Q: Which surface of the target does this minibinder cover?

A: It covers a helix and the neighbouring sheet edge of L-threonylcarbamoyladenylate synthase from a Bacteroidales bacterium. All structures and outcomes here come from computed predictions, not from measurements.

Q: The target sequence is: MEKEILRCVDRLKKGEVILYPTDTIWGIGCNALNAKTIERIYNIKQRNESKSMLVLLDKAEKIPLYVKKIPLIAWDLITQTDRPTTFIYPTAQNLPKMIIPADGTIAIRITKNAFCKRLIQVLDAPLISTSANISGTTPPNTFNEISKEIIKQMDYIVPEKYADSTDYKPSRIIRFIDDYNFLIIRE

The starting binder is: SRRILKFSLDAFLKAVKKYAEENGIDDKNVDYIQVTYDPNDGYVDLKVYLDDGRVYELRIRRRDLIR

Predicted complex (target, then binder):
Amino acid sequence: MEKEILRCVDRLKKGEVILYPTDTIWGIGCNALNAKTIERIYNIKQRNESKSMLVLLDKAEKIPLYVKKIPLIAWDLITQTDRPTTFIYPTAQNLPKMIIPADGTIAIRITKNAFCKRLIQVLDAPLISTSANISGTTPPNTFNEISKEIIKQMDYIVPEKYADSTDYKPSRIIRFIDDYNFLIIRE
Amino acid sequence: SRRILKFSLDAFLKAVKKYAEENGIDDKNVDYIQVTYDPNDGYVDLKVYLDDGRVYELRIRRRDLIR
Repeated sequence: MEKEILRCVDRLKKGEVILYPTDTIWGIGCNALNAKTIERIYNIKQRNESKSMLVLLDKAEKIPLYVKKIPLIAWDLITQTDRPTTFIYPTAQNLPKMIIPADGTIAIRITKNAFCKRLIQVLDAPLISTSANISGTTPPNTFNEISKEIIKQMDYIVPEKYADSTDYKPSRIIRFIDDYNFLIIRE
Repeated sequence: SRRILKFSLDAFLKAVKKYAEENGIDDKNVDYIQVTYDPNDGYVDLKVYLDDGRVYELRIRRRDLIR
């Protein structure tokens, strides 16, 4: 695993786009601090750049790097999930403006996938995560469902053996409003 | 310091869904749910927003969520 991590980190630092397994479904990603590569992902997906993207972190202690003010209730919720959950925080910081919507929010998931956690740790930056499909089409659940059009545009594909044997449904989504208010977005 | 929530997120969300169903709210029509949870208040307030713009307001005693 470590040899594969070092290979992926080298590619991510060069601004490359990877296809990789997550704790939900396969994702297209890059170094979340690289605006040029993020723009390439928007083009690959034919996605409107005004739409936000999900970033993955390896641990909750890194959230303050990318969120100016974390609502008080957030710490209780993010430490008590036992299935993949995406939290939308107010007041994003230290991320490219193209992934921050006009309302200033940012979607973050603390990944439990061992490969992703180690990759983020060694890269020392958040990972972009988005489904491996053209925007507006059905996200693929498995590697074999990923279209060849998407595969051809990836600079690197992480070996399937690092995928979790998991439930293929999307993560839960919760949006924090302030210290005592949050929204349960449909999942 | 002190944690605001003393129970798991999954248990909390399950209880919220149960309360909505008991009040006749069809899960299929729900757009999103706003939760207000103040540790100094003995209650949790819910605003259930439906796809057609209707809003239901529910108030749950906090102790009923930890059963």

How do they meet?

A: Binder I4 and L5 lie along the target helix, L9 to L13 reach toward the sheet, and Y32 to Y37 run beside target Y180 to I185. The binder has 67 residues, so every higher number belongs to the target.

Q: What happens with R3Q, L13V and Y37N?

A: R3 grazes target D76 and Q80, L13 rests on R172 and I184, and Y37 touches I73 while pairing backbones with Y180. Predicted binding is greatly reduced, so the starting design remains the current lead. The model cannot place this variant reliably, leaving no contacts to explain the loss.

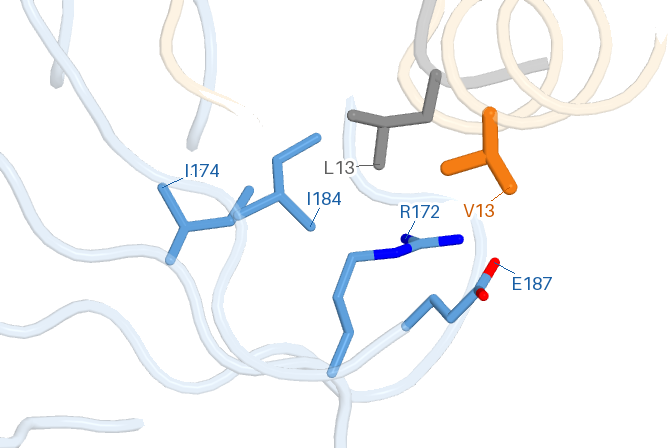
L13V near target R172, I174, I184 and E187, with the old side chain gray, the new one orange and target residues blue. Each close-up shows one of several predicted models, with close polar atoms joined by dashes; a bond that most other predictions lack is treated as absent in the text.

Q: What about R3Y, L5F and P39F?

A: R3 skims the target helix, L5 contacts D76 and L77, and P39 meets Y180. The predicted effect is neutral. F5 adds Q80 and F39 adds I73, but the backbone hydrogen bond from position 5 to D76 disappears, perhaps offsetting the extra packing.

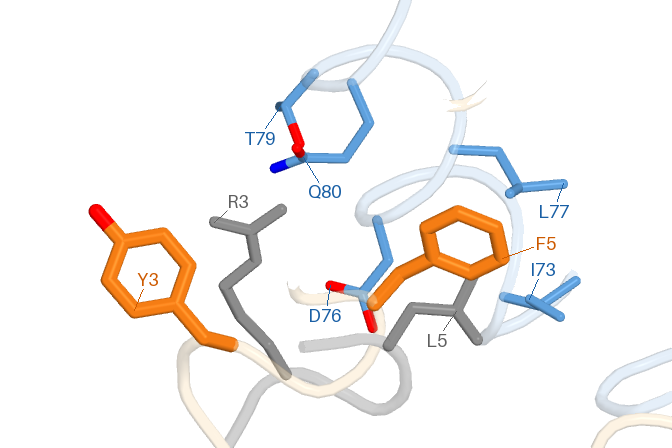
L5F and R3Y beside target I73, D76, L77 and Q80.

Q: And I4N, L5F and Y37V?

A: I4 covers target L72, I73 and Y180, L5 lies against D76 and L77, and Y37 touches I73. Predicted binding is essentially unchanged. N4 only brushes D76, but F5 takes over the patch I4 vacates, which probably compensates.

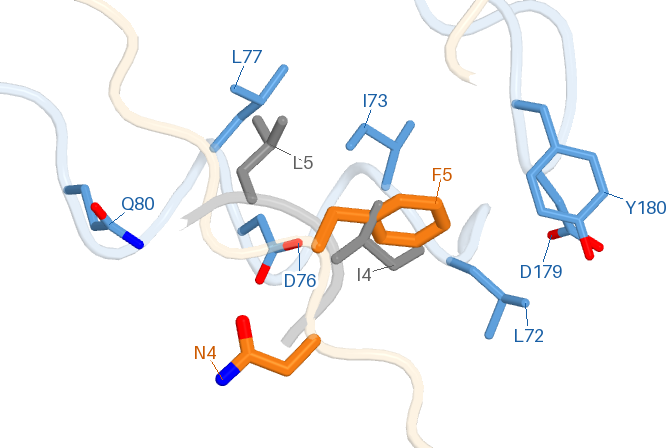
L5F and I4N with target L72, I73, D76 and Y180.

Q: How do L13I, T36S and Y37V fare?

A: L13 sits on target R172 and I184, T36 hydrogen-bonds to N181, and Y37 leans on I73. The modelled interaction gets stronger, making this variant the current lead. I13 keeps both partners, S36 keeps the hydrogen bond, and V37 leaves I73 but still pairs with Y180. Binder K17 now meets target E187, which may help, though no single mutation can take the credit.

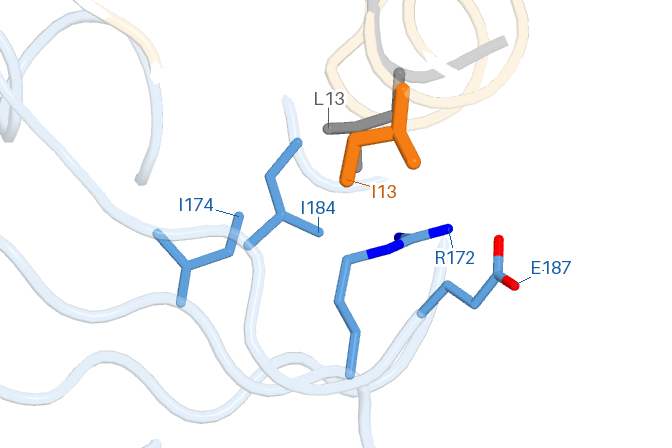
L13I among target R172, I174, I184 and E187.

Q: From there, what do I13E, V37M and P39S do?

A: I13 contacts target R172 and I184, while V37 and P39 both engage Y180. Together they are predicted to be neutral. E13 forms salt bridges with R83 and R172, and M37 reaches I73 and F182, but S39 loses contact. The nearby arginines plausibly make an acid acceptable at position 13.

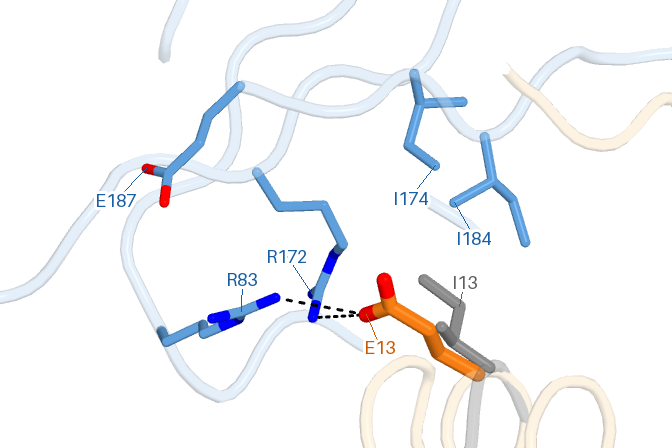
I13E with target R83, R172 and I184.

Q: What of S1D, R3M and F7V?

A: S1 has no lasting contact, R3 grazes target D76, and F7 grazes Q80. Predicted binding stays about level. M3 settles against D76 and Q80, while D1 and V7 remain peripheral, suggesting these side chains contribute little.

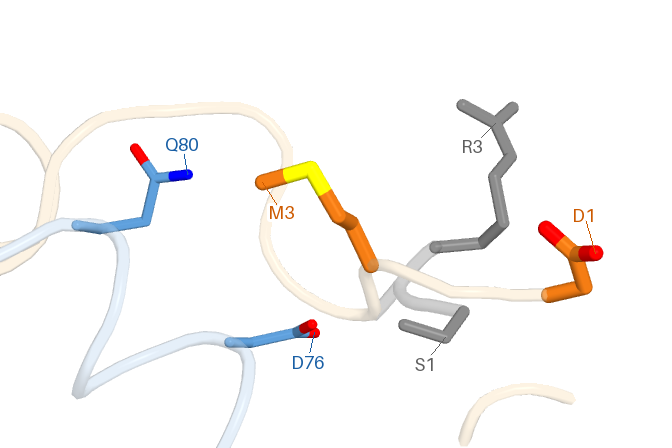
R3M and S1D with target D76 and Q80.

Q: And R3Q, I4H and L9Y?

A: R3 brushes target D76, I4 covers I73 and Y180, and L9 nestles against L77 and F87. The modelled interaction is about as strong as before. H4 shifts to L72 but retains its backbone bond to D76, and Y9 hydrogen-bonds to E187. Binder D10 loses its salt bridge to R172, so gains and losses may cancel.

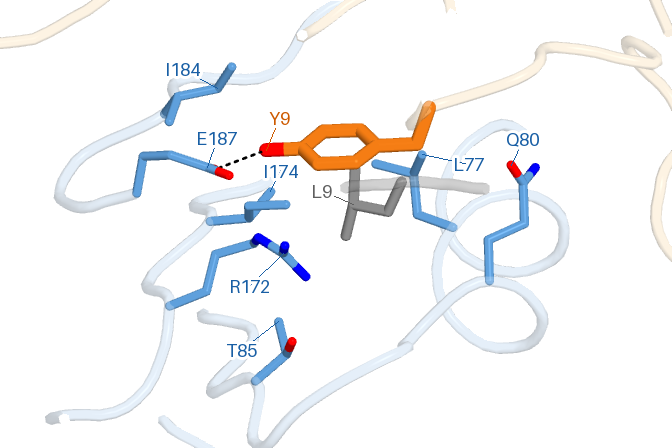
L9Y among target L77, Q80, R172, I174, I184 and E187.

Q: What follows from L5E, F7Y and K17H?

A: L5 touches target I73 and L77, F7 skims Q80, and K17 forms a salt bridge with E187. There is little change in predicted binding. Yet E5 withdraws from the hydrophobic patch and H17 gives up the salt bridge. The contacts do not explain this tolerance.

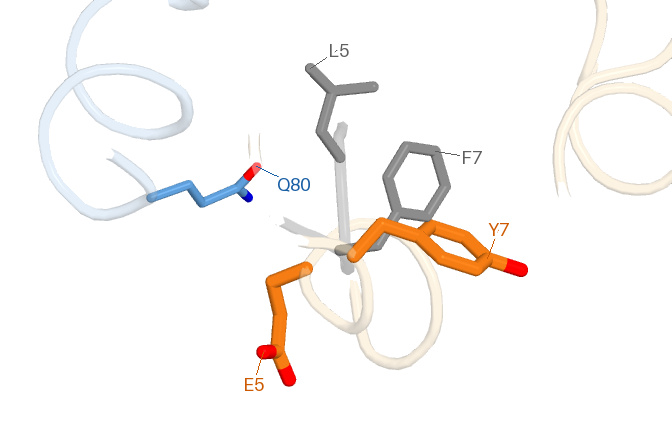
L5E and F7Y near target Q80, with the old binder overlaid on the new pose.

Q: How about D31N, Y32L and I33G?

A: D31 grazes target I185, Y32 lies across L183 and I185, and I33 pairs backbones with I184. This variant is predicted to bind far more weakly. L32 shifts to I184, while G33 keeps the pairing. Glycine may destabilize the strand, and leaving L183 may add to the cost.

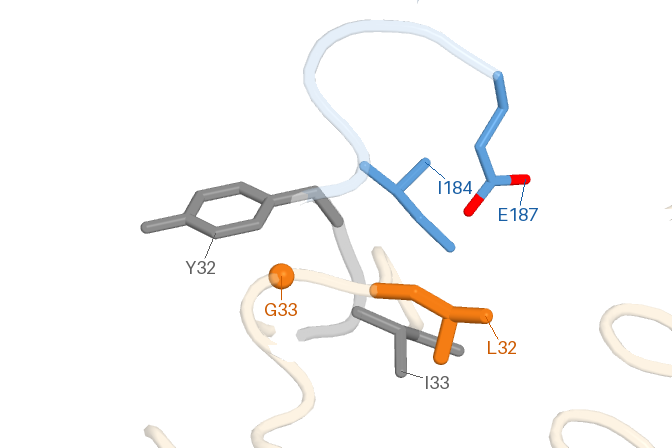
Y32L and I33G near target I184 and E187, with the old binder overlaid on the new pose.

Q: What do I4N, K6R and V16A give?

A: I4 rests on target I73 and Y180 and bonds to D76, K6 has no stable partner, and V16 brushes I184. The predicted effect is negative. None of the new residues holds a contact. Losing I4 plausibly matters here because there is no F5 to fill in.

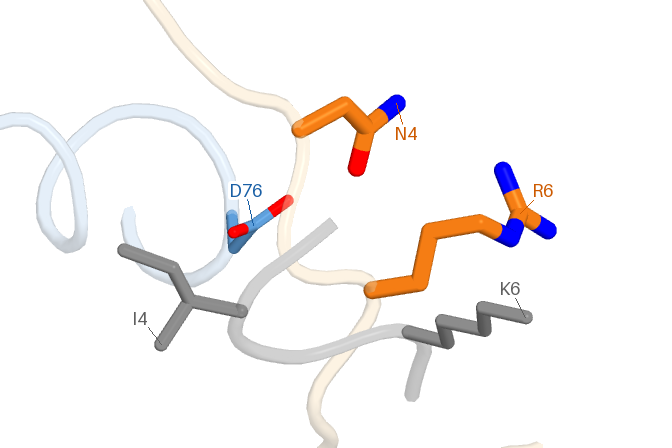
I4N and K6R near target D76, with the old binder overlaid on the new pose.

Q: And I4N with F7W and L9F?

A: I4 covers target I73 and Y180, F7 skims Q80, and L9 meets L77 and F87. Predicted binding is reduced. N4 disengages, and F9 reaches R172 and I174 but loses F87 and the backbone bond to Q80. A looser hold on the target helix is a likely cause.

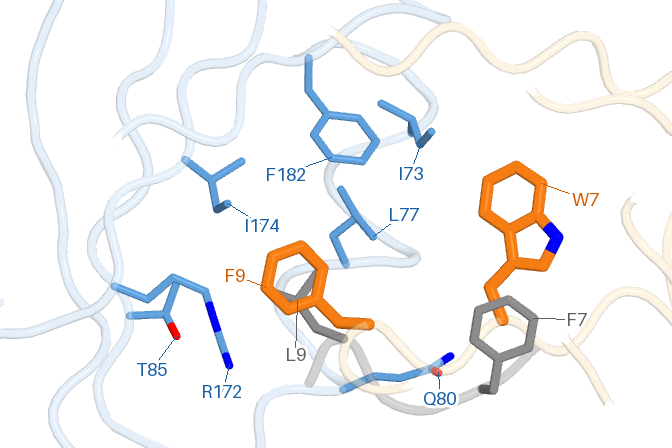
L9F and F7W with target I73, L77, Q80, R172 and I174.

Q: What about I4M, I13V and Y32N?

A: I4 contacts target I73 and Y180, I13 contacts R172 and I184, and Y32 spans L183 and I185. The modelled interaction gets weaker. M4 preserves its contacts, whereas V13 loses R172 and N32 only skims the strand, so those two smaller side chains are the likelier causes.

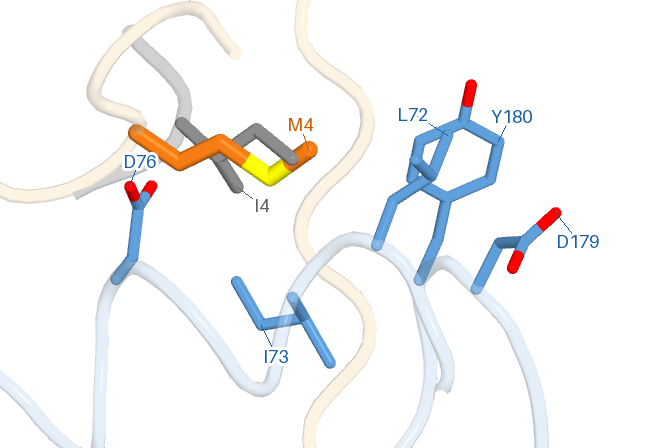
I4M beside target I73, D76 and Y180.

Q: How do L5F, D31L and Y32R compare?

A: L5 sits on target I73 and L77, D31 brushes I185, and Y32 covers L183 and I185. Predicted binding is comparable to the current lead's. F5 extends to F182, and R32 still lies against L183, where its long aliphatic stem may stand in for the ring.

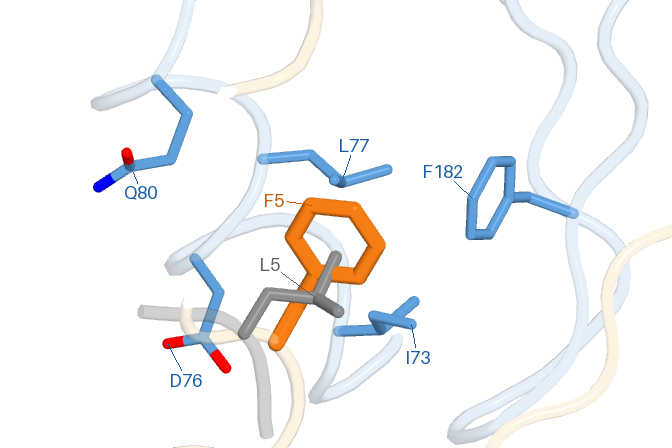
L5F among target I73, D76, L77 and F182.

Q: What happens with I4N, I13L and Q34E?

A: I4 touches target I73 and Y180, I13 touches R172 and I184, and Q34 touches L183. The combination is predicted to be deleterious. L13 and E34 keep those partners, but N4 detaches and binder L5 loses its bond to D76, again suggesting a loosened N-terminal loop.

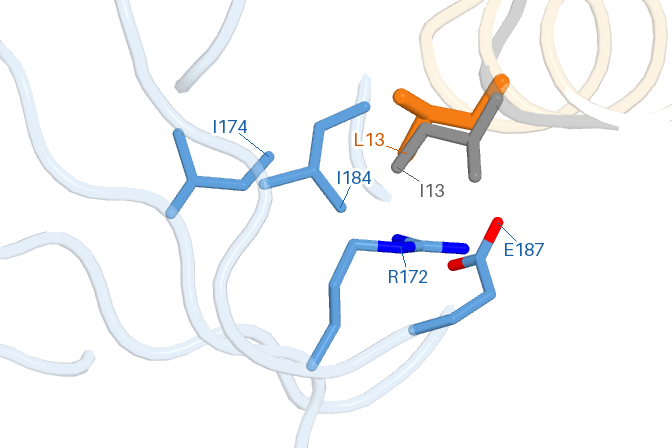
I13L with target R172, I174, I184 and E187.

Q: And L5Q, F7E and D10R?

A: L5 meets target I73 and L77, F7 grazes Q80, and D10 forms salt bridges with R83 and R172 beside the like-charged D82. The variant is predicted to bind more weakly. R10 pairs with D82 instead, while Q5 and E7 make little or no contact. Since L5E is tolerated in another variant, the charge reversal or F7E may matter more.

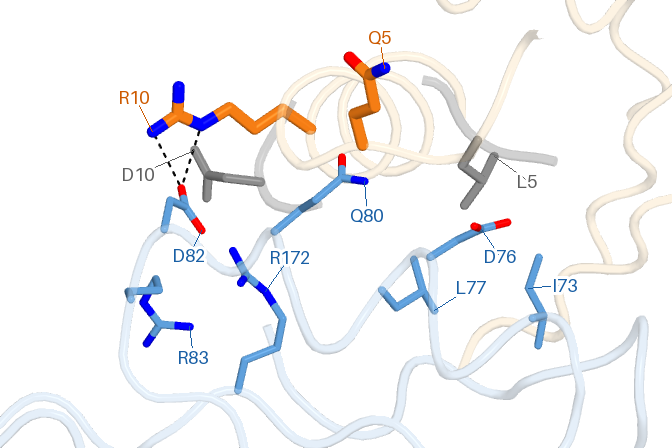
D10R and L5Q with target I73, L77, D82, R83 and R172.

Q: What comes of F7L, I33L and D51L?

A: F7 brushes target Q80, I33 pairs backbones with I184, and D51 has no lasting contact. Predicted binding is improved, and this variant becomes the current lead. L33 keeps the pairing and adds packing against I184, while L7 and L51 gain no contacts. A snugger hydrophobic fit at the sheet edge may be responsible, although I33L is not tested alone.

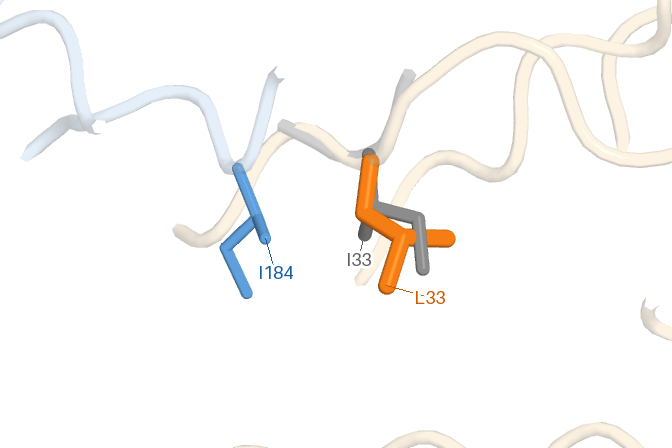
I33L beside target I184.

Q: On that background, what about D10N, D27A and S36G?

A: D10 bridges to target R172, D27 sits near the like-charged E187, and S36 hydrogen-bonds to N181. Predicted binding holds roughly steady. N10 hydrogen-bonds to D82 and R172, A27 makes no contact, and G36 loses its bond. Relief of charge repulsion may balance the lost interactions.

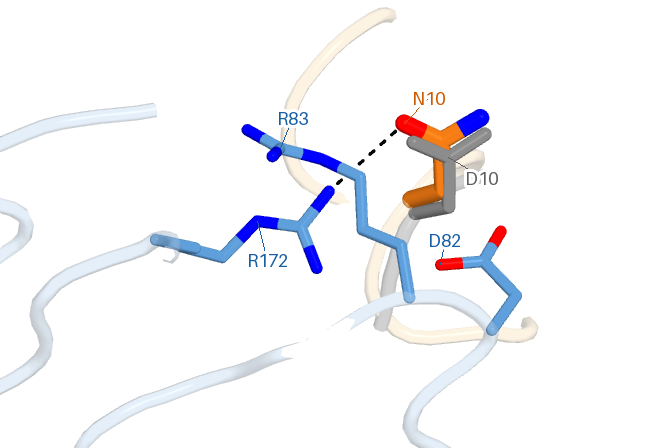
D10N with target D82, R83 and R172.

Q: And D31E, Y32A and Q34V?

A: D31 grazes target I185, while Y32 and Q34 both rest on L183. The predicted effect is negative. V34 adds I177, but E31 loses contact and A32 scarcely reaches L183, probably because alanine is too short to cover it.

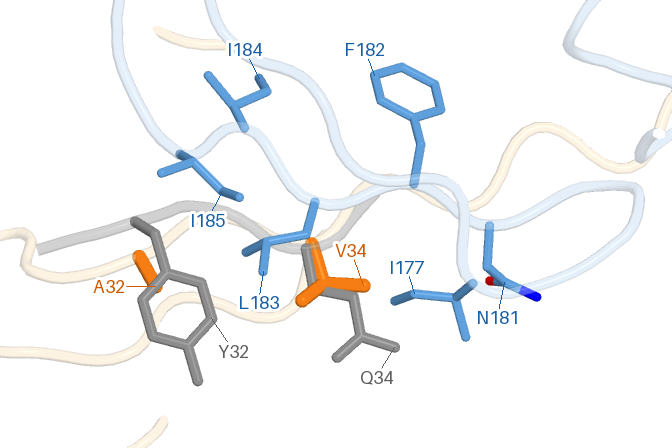
Q34V and Y32A with target I177, L183 and I185.

Q: Which design comes out best overall?

A: The one carrying L13I, T36S and Y37V together with F7L, I33L and D51L, which is predicted to bind more tightly than the start.

Its sequence is: SRRILKLSLDAFIKAVKKYAEENGIDDKNVDYLQVSVDPNDGYVDLKVYLLDGRVYELRIRRRDLIR

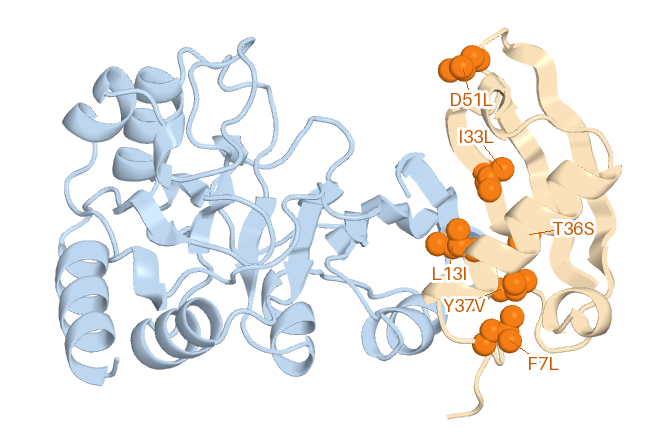
The whole final complex, with the target pale blue, the binder pale orange and side chains that differ from the start as orange spheres.

Q: What does this target want from a binder?

A: The predictions favor a strand whose positions 33, 35 and 37 pair backbones with target I184, F182 and Y180. Leucine suits 33, valine suffices at 37, and 32 does best with a side chain that covers target L183, such as tyrosine or arginine.

They also favor hydrophobic cover for target I73 and Y180, from binder I4 or alternatively F5. In the binder's helix, L9 fits against target L77 and F87, position 10 accepts aspartate or asparagine near target R172, and isoleucine or glutamate at 13 reaches both R172 and I184.

They argue against glycine at 33, short side chains at 32, valine at 13, and asparagine at 4 without compensation, and possibly against arginine at 10 and asparagine at 37. Because the mutations come in groups, each of these preferences remains an inference.